Scientist: The target is 3-phospho-D-glycerate guanylyltransferase from Ancylobacter. The site spans a helix, a neighboring strand and the adjoining loops.

Target sequence: MNAKTGGIWAVVPVKPFGLAKQRLASAFTPIFRQELVRAMLCDVLAALREARGLAGFAVITADPQAGRLARDRGGRWLIESEVRGLNPAASEAAARFGAEGAAGLLVLPGDLPAVTAGEIDALISSHGSGRAASLIASQDGDGTNALLLSPPQAMGFAFGPGSFARHQAGAEALGIVPQVHESARFPGFARDIDTPDEVRRLTDLRPGSHTARLLASGHCS

Starting nanobody, numbered sequentially along the chain: QVQLVESGGGLVQAGGSLRLSCAASGLTGSITSAGWFRQAPGKEREFVAAIYRGGITAYADSVKGRFTISRDNSKNTQYLQMNSLKPEDTAVYYCAARLSRRSSTGAYYYYWGQGTQVTVSS

The two are predicted to dock like this:
């Protein structure tokens, strides 16, 4: 087993920027929406790069812009031949990292602009040994904003509405008692950005972050 | 103080049925998931069934189709209906629940009952 690939890897599935965040269209131009998605991804990748508990990170995407961002920041680009959705993308990444001998895989979205390296490391440090699963809920408790698996293919992926319960059920049906985290302990993981109100209420960003700088430019109200 | 108390265990002939109950008291939050585990002599504790927010259920393969988990939220009670029992189902059965309030480590783990014996004679 290669020491470079034997640890925990993180992967961010990313839609092409032109297809992202359609729920923001009522309040924001297509150009601003793409800039926002790009900025949030950069901030997530910065947190992943700074985390000490990861062997590395990747973006899985068909969008060369998103793939280049990952490479430029010291990560990997896993090329997706066509957009098939979050769950097939996560499964493809898990199969790839499992075949490479990774000890675990953290799957998280690219729209967590407040996530920190400290939170990533706390999740990893609390993760079990052997066959293990750790989950962080979305802010409303319905979805999953982090799923950490050891080994990478320990269970299948079921992201989407109701996924927090589905991931718990999937792990337990396979004999894995998951570590389950509600969002209040992991605020940067909890705050995914999908609606105009969430953009307008976004606080607690690092002042120099890509997302903070974009919002400070006065593009939206 | 959170307490989970099982009842309904006992001796039953193969092919028979039992219904286990687990009453929760001392709750400082709502139950977000409820489950049953079992431990046969000389074996590790194993998952049996769970029910989650929204009514989603999970079952171990060995009990799927024979066991049914349910909850009565008004009574803070969960149930395991066990049909078509086999001698291999003989074990101490433990009730488990996760609450909405976090632990000191930021993780929610199961609170456990004391266990109830189920014995299935051939």
């Amino acid at each position: 087993m290669n020491a470079k690939t034997g640890g925990i890897w993180a992967v961010v599935p990313v839609k092409p920027f032109g297809l992202a965040k359609q729920r923001l269209a009522s309040a924001f131009t297509p150009i601003f929406r793409q800039e926002l998605v790009r900025a949030m991804l950069c901030d997530v990748l910065a947190a992943l790069r700074e985390a000490r508990g990861l062997a590395g990170f990747a973006v899985i995407t068909a969008d060369p812009q998103a793939g280049r961002l990952a490479r430029d920041r010291g990560g990997r680009w896993l090329i997706e031949s066509e957009v098939r959705g979050l769950n097939p993308a996560a499964s493809e990444a898990a199969a790839r990292f499992g075949a490479e001998g990774a000890a675990g895989l953290l799957v998280l979205p690219g729209d967590l602009p407040a996530v920190t390296a400290g939170e990533i490391d706390a999740l990893i440090s609390s993760h079990g040994s052997g066959r293990a699963a750790s989950l962080i809920a979305s802010q409303d408790g319905d979805g999953t904003n982090a799923l950490l698996l050891s080994p990478p293919q320990a269970m299948g992926f079921a992201f989407g509405p109701g996924s927090f319960a589905r991931h718990q059920a999937g792990a337990e049906a396979l004999g894995i008692v998951p570590q389950v985290h509600e969002s209040a302990r992991f605020p940067g993981f909890a705050r995914d950005i999908d609606t105009p109100d969430e953009v307008r209420r976004l606080t607690d960003l690092r002042p120099g972050s890509h997302t903070a700088r974009l919002l400070a430019s006065g593009h939206c109200s | 103080q959170v307490q989970l108390v099982e009842s309904g265990g006992g001796l039953v002939q193969a092919g028979g049925s039992l219904r286990l109950s687990c009453a929760a008291s001392g709750l400082t939050g709502s139950i977000t998931s409820a489950g049953w585990f079992r431990q046969a002599p000389g074996k590790e504790r194993e998952f049996v069934a769970a029910i989650y927010r929204g009514g989603i259920t999970a079952y171990a393969d060995s009990v799927k189709g024979r066991f049914t988990i349910s909850r009565d939220n008004s009574k803070n009670t969960q149930y395991l209906q066990m049909n078509s029992l086999k001698p291999e189902d003989t074990a101490v059965y433990y009730c488990a629940a996760r609450l909405s309030r976090r632990s000191s480590t930021g993780a929610y783990y199961y609170y456990w009952g004391q266990g109830t014996q189920v014995t299935v004679s051939s």

Colleague: All the structures and binding outcomes here are computed rather than measured.

Scientist: What do R98G and T105F do in the binder's CDR3?

Colleague: Predicted binding is reduced. Binder Arg98 forms a salt bridge with target Glu172, hydrogen-bonds to the Pro178 backbone and rests against Val180, while binder Thr105 only grazes target Arg185. The variant has no reliable pose; losing the arginine is a plausible cause.

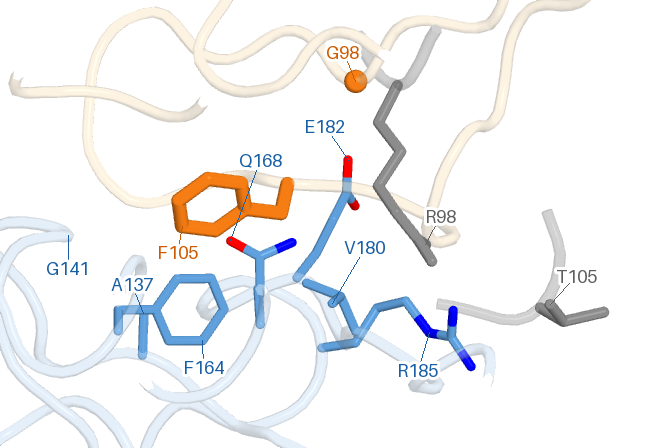
R98G and T105F near target Val180 and Arg185, with old side chains gray, new ones orange and target residues blue. Here and below, any dashes link polar atoms that lie close in one sampled model; the discussion ignores those that don't recur across predictions.

Scientist: And A50K, in CDR2?

Colleague: It is computed to be unfavorable. Binder Ala50 just reaches target Glu172, so lysine might seem a natural charge partner, but no convincing complex emerges. The long side chain may lack room.

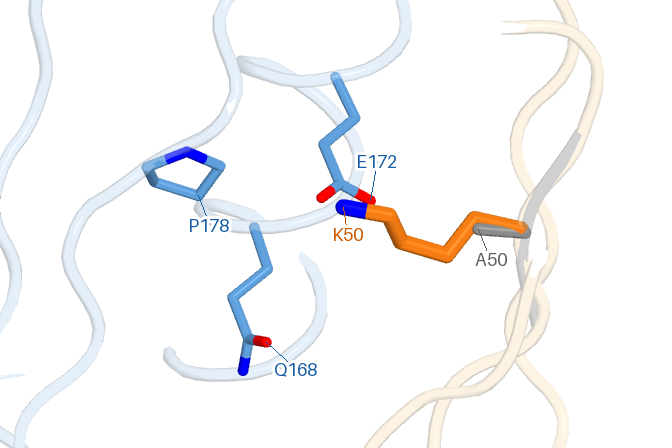
A50K laid onto the parent pose, near target Gln168, Glu172 and Pro178.

Scientist: What about S104F with Y110L, both in CDR3?

Colleague: The pair is predicted to diminish binding. Binder Ser104 brushes target Arg185, whereas binder Tyr110 hydrogen-bonds to target Glu172 and lies against it and Val177. The new pose is uncertain, but leucine cannot supply that bond.

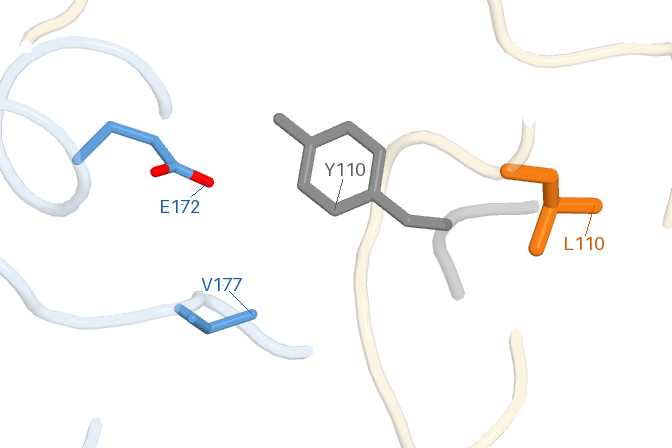
Y110L beside target Glu172 and Val177.

Scientist: How does Y52I fare in CDR2?

Colleague: It is expected to be a weaker binder. Binder Tyr52 covers Ala165, Gln168 and Ala169 on the target helix and hydrogen-bonds to Glu172. Isoleucine lacks both ring and hydroxyl, perhaps explaining why no clear pose appears.

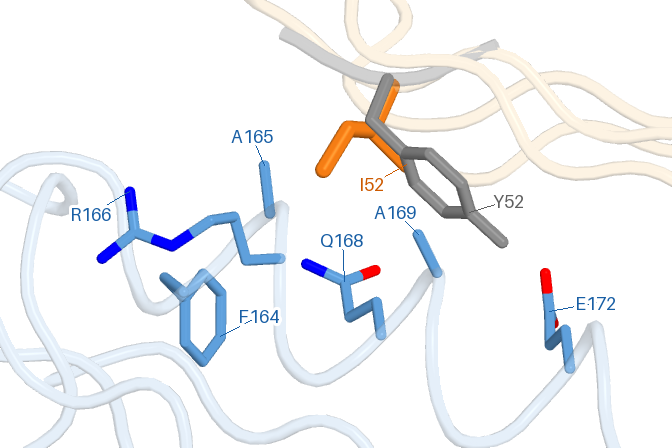
Y52I laid onto the parent pose, near target Ala165, Gln168, Ala169 and Glu172.

Scientist: Suppose R53S in CDR2 accompanies Y110R?

Colleague: That is predicted to be damaging. Binder Arg53 only skims target Gly141 and Ala165. Arginine at binder position 110 could in principle pair with target Glu172, but no dependable pose supports that, and the tyrosine's packing may be missed.

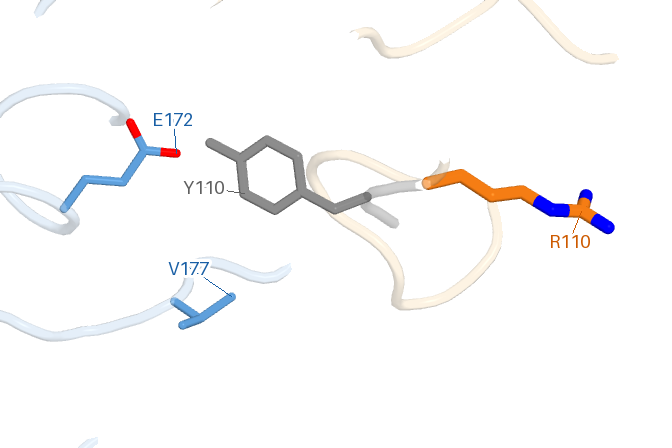
Y110R beside target Glu172 and Val177.

Scientist: What does S104P do?

Colleague: Predicted binding is improved, and this becomes the parent sequence. The serine's faint contact with target Arg185 gives way to no stable contact, so contacts don't explain the gain. Proline may stiffen CDR3 in a useful shape.

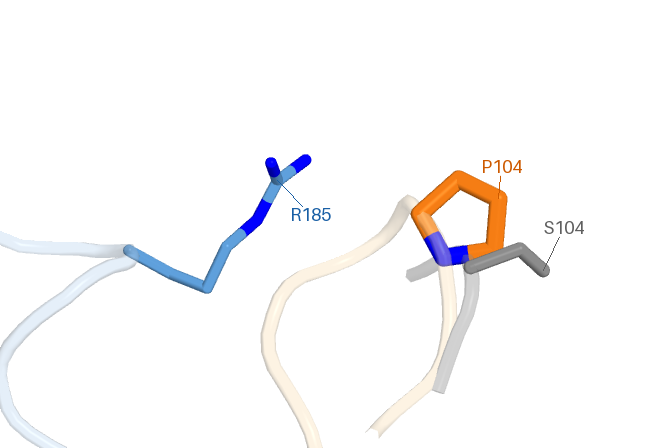
S104P near target Arg185.

Scientist: And R98V alone?

Colleague: Predicted binding is sharply reduced, with no trustworthy pose. Valine can replace neither the salt bridge to target Glu172 nor the bond to the Pro178 backbone, suggesting that the arginine's charge and reach matter.

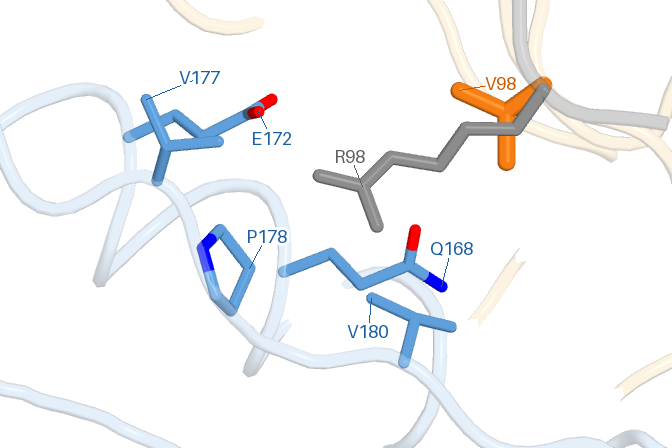
R98V laid onto the parent pose, near target Glu172, Pro178 and Val180.

Scientist: How about Y52L with S100K in CDR3?

Colleague: This is expected to be a much weaker binder, and its placement is unresolved. Binder Ser100 lightly touches target Glu182, but any attraction lysine adds there apparently cannot offset losing the tyrosine's helix contacts.

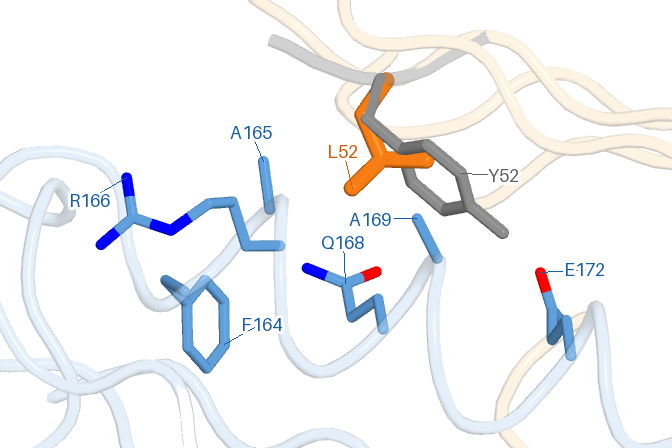
Y52L laid onto the parent pose, near target Ala165, Gln168, Ala169 and Glu172.

Scientist: What if R53S comes with S100G?

Colleague: They are computed to be highly unfavorable, leaving no clear pose. In this parent, binder Arg53 hydrogen-bonds to the backbone of target Gly141. Serine may fall short of it, while glycine may loosen CDR3 near target Glu182.

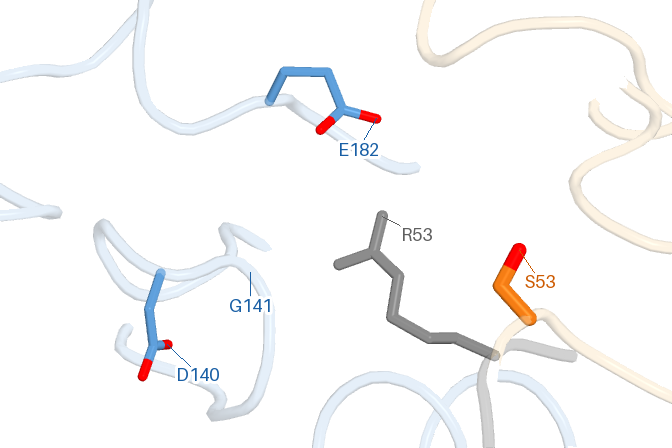
R53S near target Asp140, Gly141 and Glu182.

Scientist: And A50G with Y52F?

Colleague: That pair is predicted to diminish binding greatly. Phenylalanine keeps the ring but loses the hydroxyl that bonds to target Glu172, and glycine removes a methyl group beside the same glutamate. No reliable pose results, and either change could contribute.

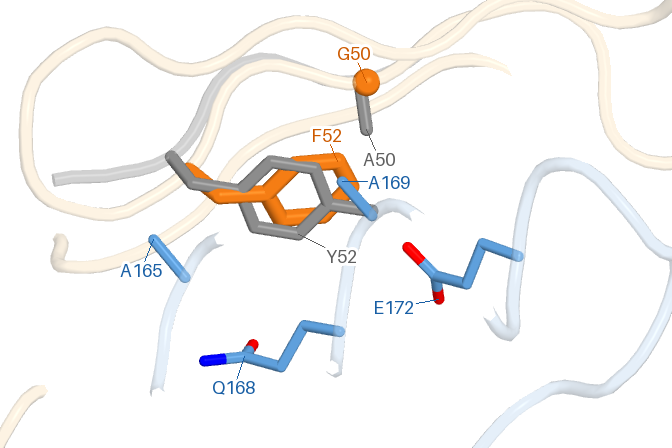
Y52F and A50G laid onto the parent pose, near target Gln168, Ala169 and Glu172.

Scientist: What happens with A107L and Y108L in CDR3?

Colleague: They are predicted to boost binding greatly, and both enter the parent sequence. Binder Ala107 only skims the target strand, whereas Leu107 settles against its Gln179 and His181. Binder Leu108 loses the tyrosine's contact with target His181, but keeps the backbone hydrogen bond with Val180 and the packing against Val180 and Glu182. The leucines may fit the strand more snugly, though neither can be credited alone.

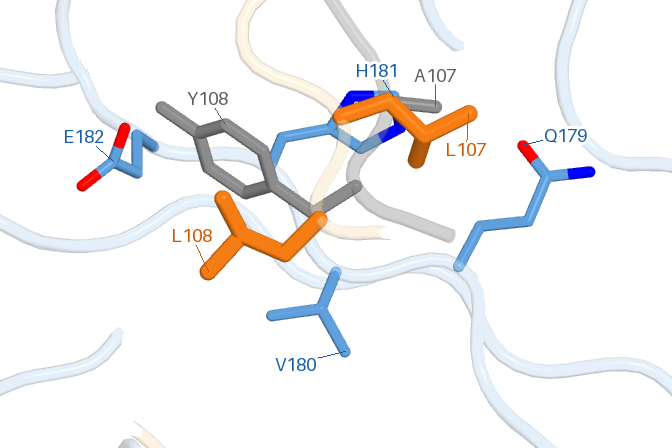
A107L and Y108L along target Gln179, Val180, His181 and Glu182.

Scientist: How do R98Y and G106T fare in that loop?

Colleague: They are predicted to be very damaging, with no credible pose. Tyrosine gives up the salt bridge to target Glu172. Binder Gly106 pairs backbone to backbone with target Glu182, a geometry that branched threonine might distort.

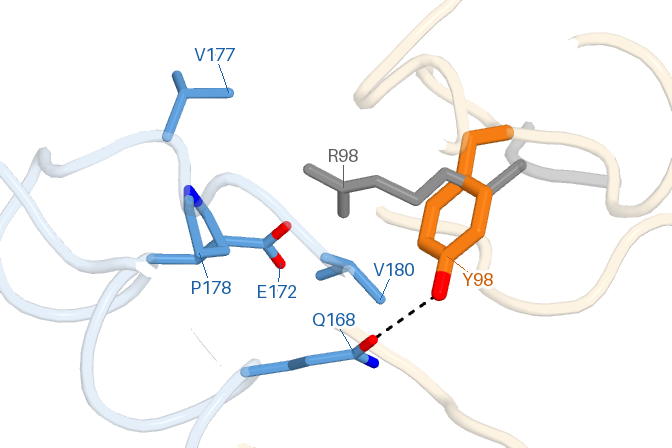
R98Y near target Glu172, Pro178 and Val180.

Scientist: What about Y52F with T57K, both in CDR2?

Colleague: Predicted binding is greatly reduced. Binder Phe52 still covers the helix but makes no hydrogen bond to target Glu172, and binder Tyr110 stops packing against that glutamate. Binder Thr57 grazes target Ala169, while Lys57 finds no lasting partner. The backbones of binder Arg101 and Pro104 gain bonds to target Glu182 and Arg185, respectively, apparently without compensating. The missing hydroxyl is the likely cause, though it is not isolated.

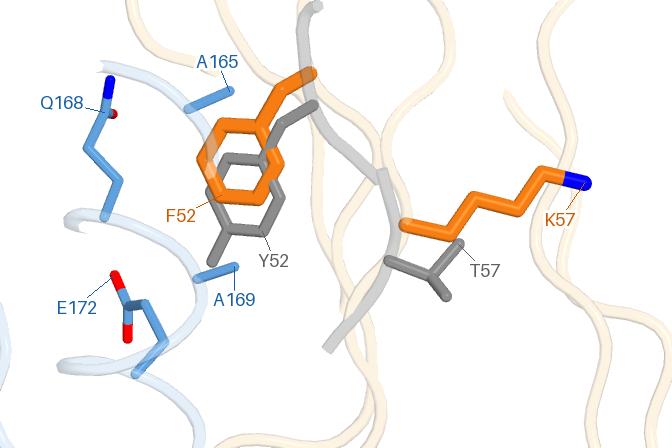
Y52F and T57K near target Ala165, Gln168, Ala169 and Glu172.

Scientist: And Y52I with L107I?

Colleague: A far weaker binder is expected, and its pose is uncertain. The tyrosine's ring and bond to target Glu172 are gone, and isoleucine's branching may also disturb the fit of binder position 107 against target Gln179 and His181.

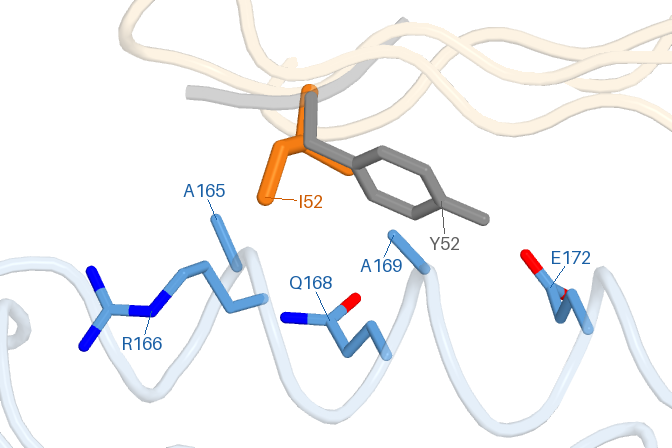
Y52I laid onto the parent pose, near target Ala165, Gln168, Ala169 and Glu172.

Scientist: What comes of S33T in CDR1 with R101G in CDR3?

Colleague: The combination is predicted to be advantageous and joins the parent sequence. Binder Ser33 scarcely reaches target Gln168, but Thr33 hydrogen-bonds to it. Binder Arg101 only brushes target Glu182, whereas Gly101 bonds to it through its backbone, perhaps helped by glycine's flexibility. Either mutation could account for the gain.

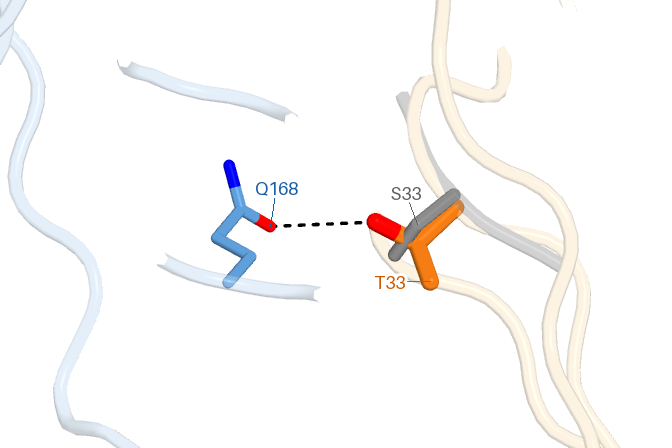
S33T beside target Gln168.

Scientist: And R98Y with G106V?

Colleague: This is computed to be strongly unfavorable, with no dependable pose. The salt bridge to target Glu172 is again impossible, and valine may strain the backbone pairing that glycine makes with target Glu182.

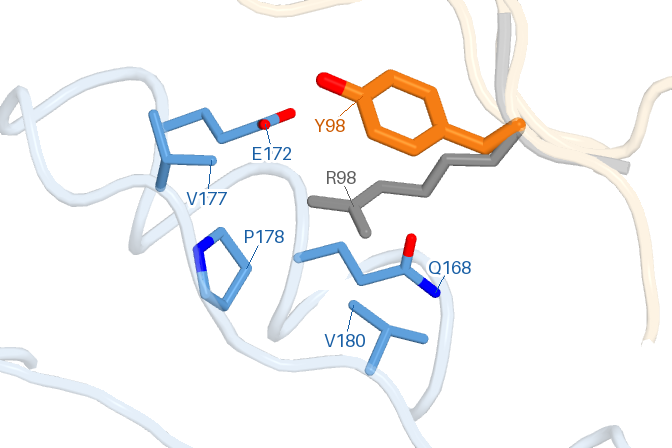
R98Y laid onto the parent pose, near target Glu172, Pro178 and Val180.

Scientist: Which design comes out best overall?

Colleague: The one carrying S33T, R101G, S104P, A107L and Y108L. It is expected to be a much stronger binder than the start, and its interface is modelled with confidence.

Final sequence: QVQLVESGGGLVQAGGSLRLSCAASGLTGSITTAGWFRQAPGKEREFVAAIYRGGITAYADSVKGRFTISRDNSKNTQYLQMNSLKPEDTAVYYCAARLSGRSPTGLLYYYWGQGTQVTVSS

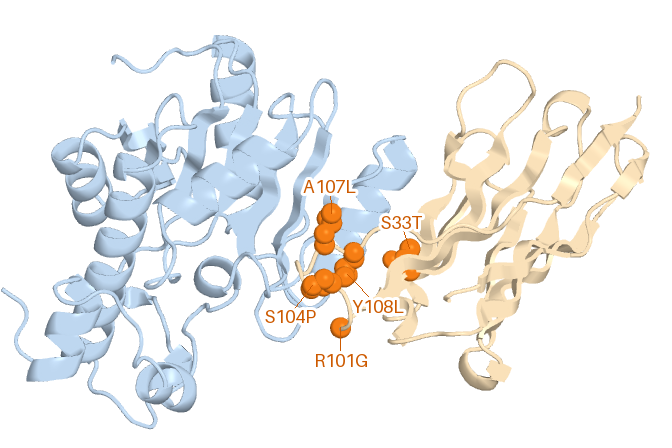
The final complex, with the target pale blue, the binder pale orange and side chains that differ from the start as orange spheres.

Scientist: So what does this target want from a binder?

Colleague: The predictions favor surrounding target Glu172 with a long positive side chain, binder Arg98, and hydroxyl-bearing rings, binder Tyr52 and Tyr110. Nonpolar residues flank them: binder Phe47, Ile56 and Ala58 sit on the helix, and Phe37 meets target Val177.

Along the strand and following loop, they favor backbone pairing of binder Leu108, Gly106 and Thr105 with target Val180, Glu182 and Arg185, respectively, with leucines at binder positions 107 and 108 for packing. Binder Pro104 is also favored, as is Thr33 together with Gly101.

They argue against lysine at binder position 50 and against replacing Arg98 or Tyr52. Changing binder Tyr110, shortening Arg53 or enlarging Gly106 also looks risky, although that evidence comes only from paired mutations.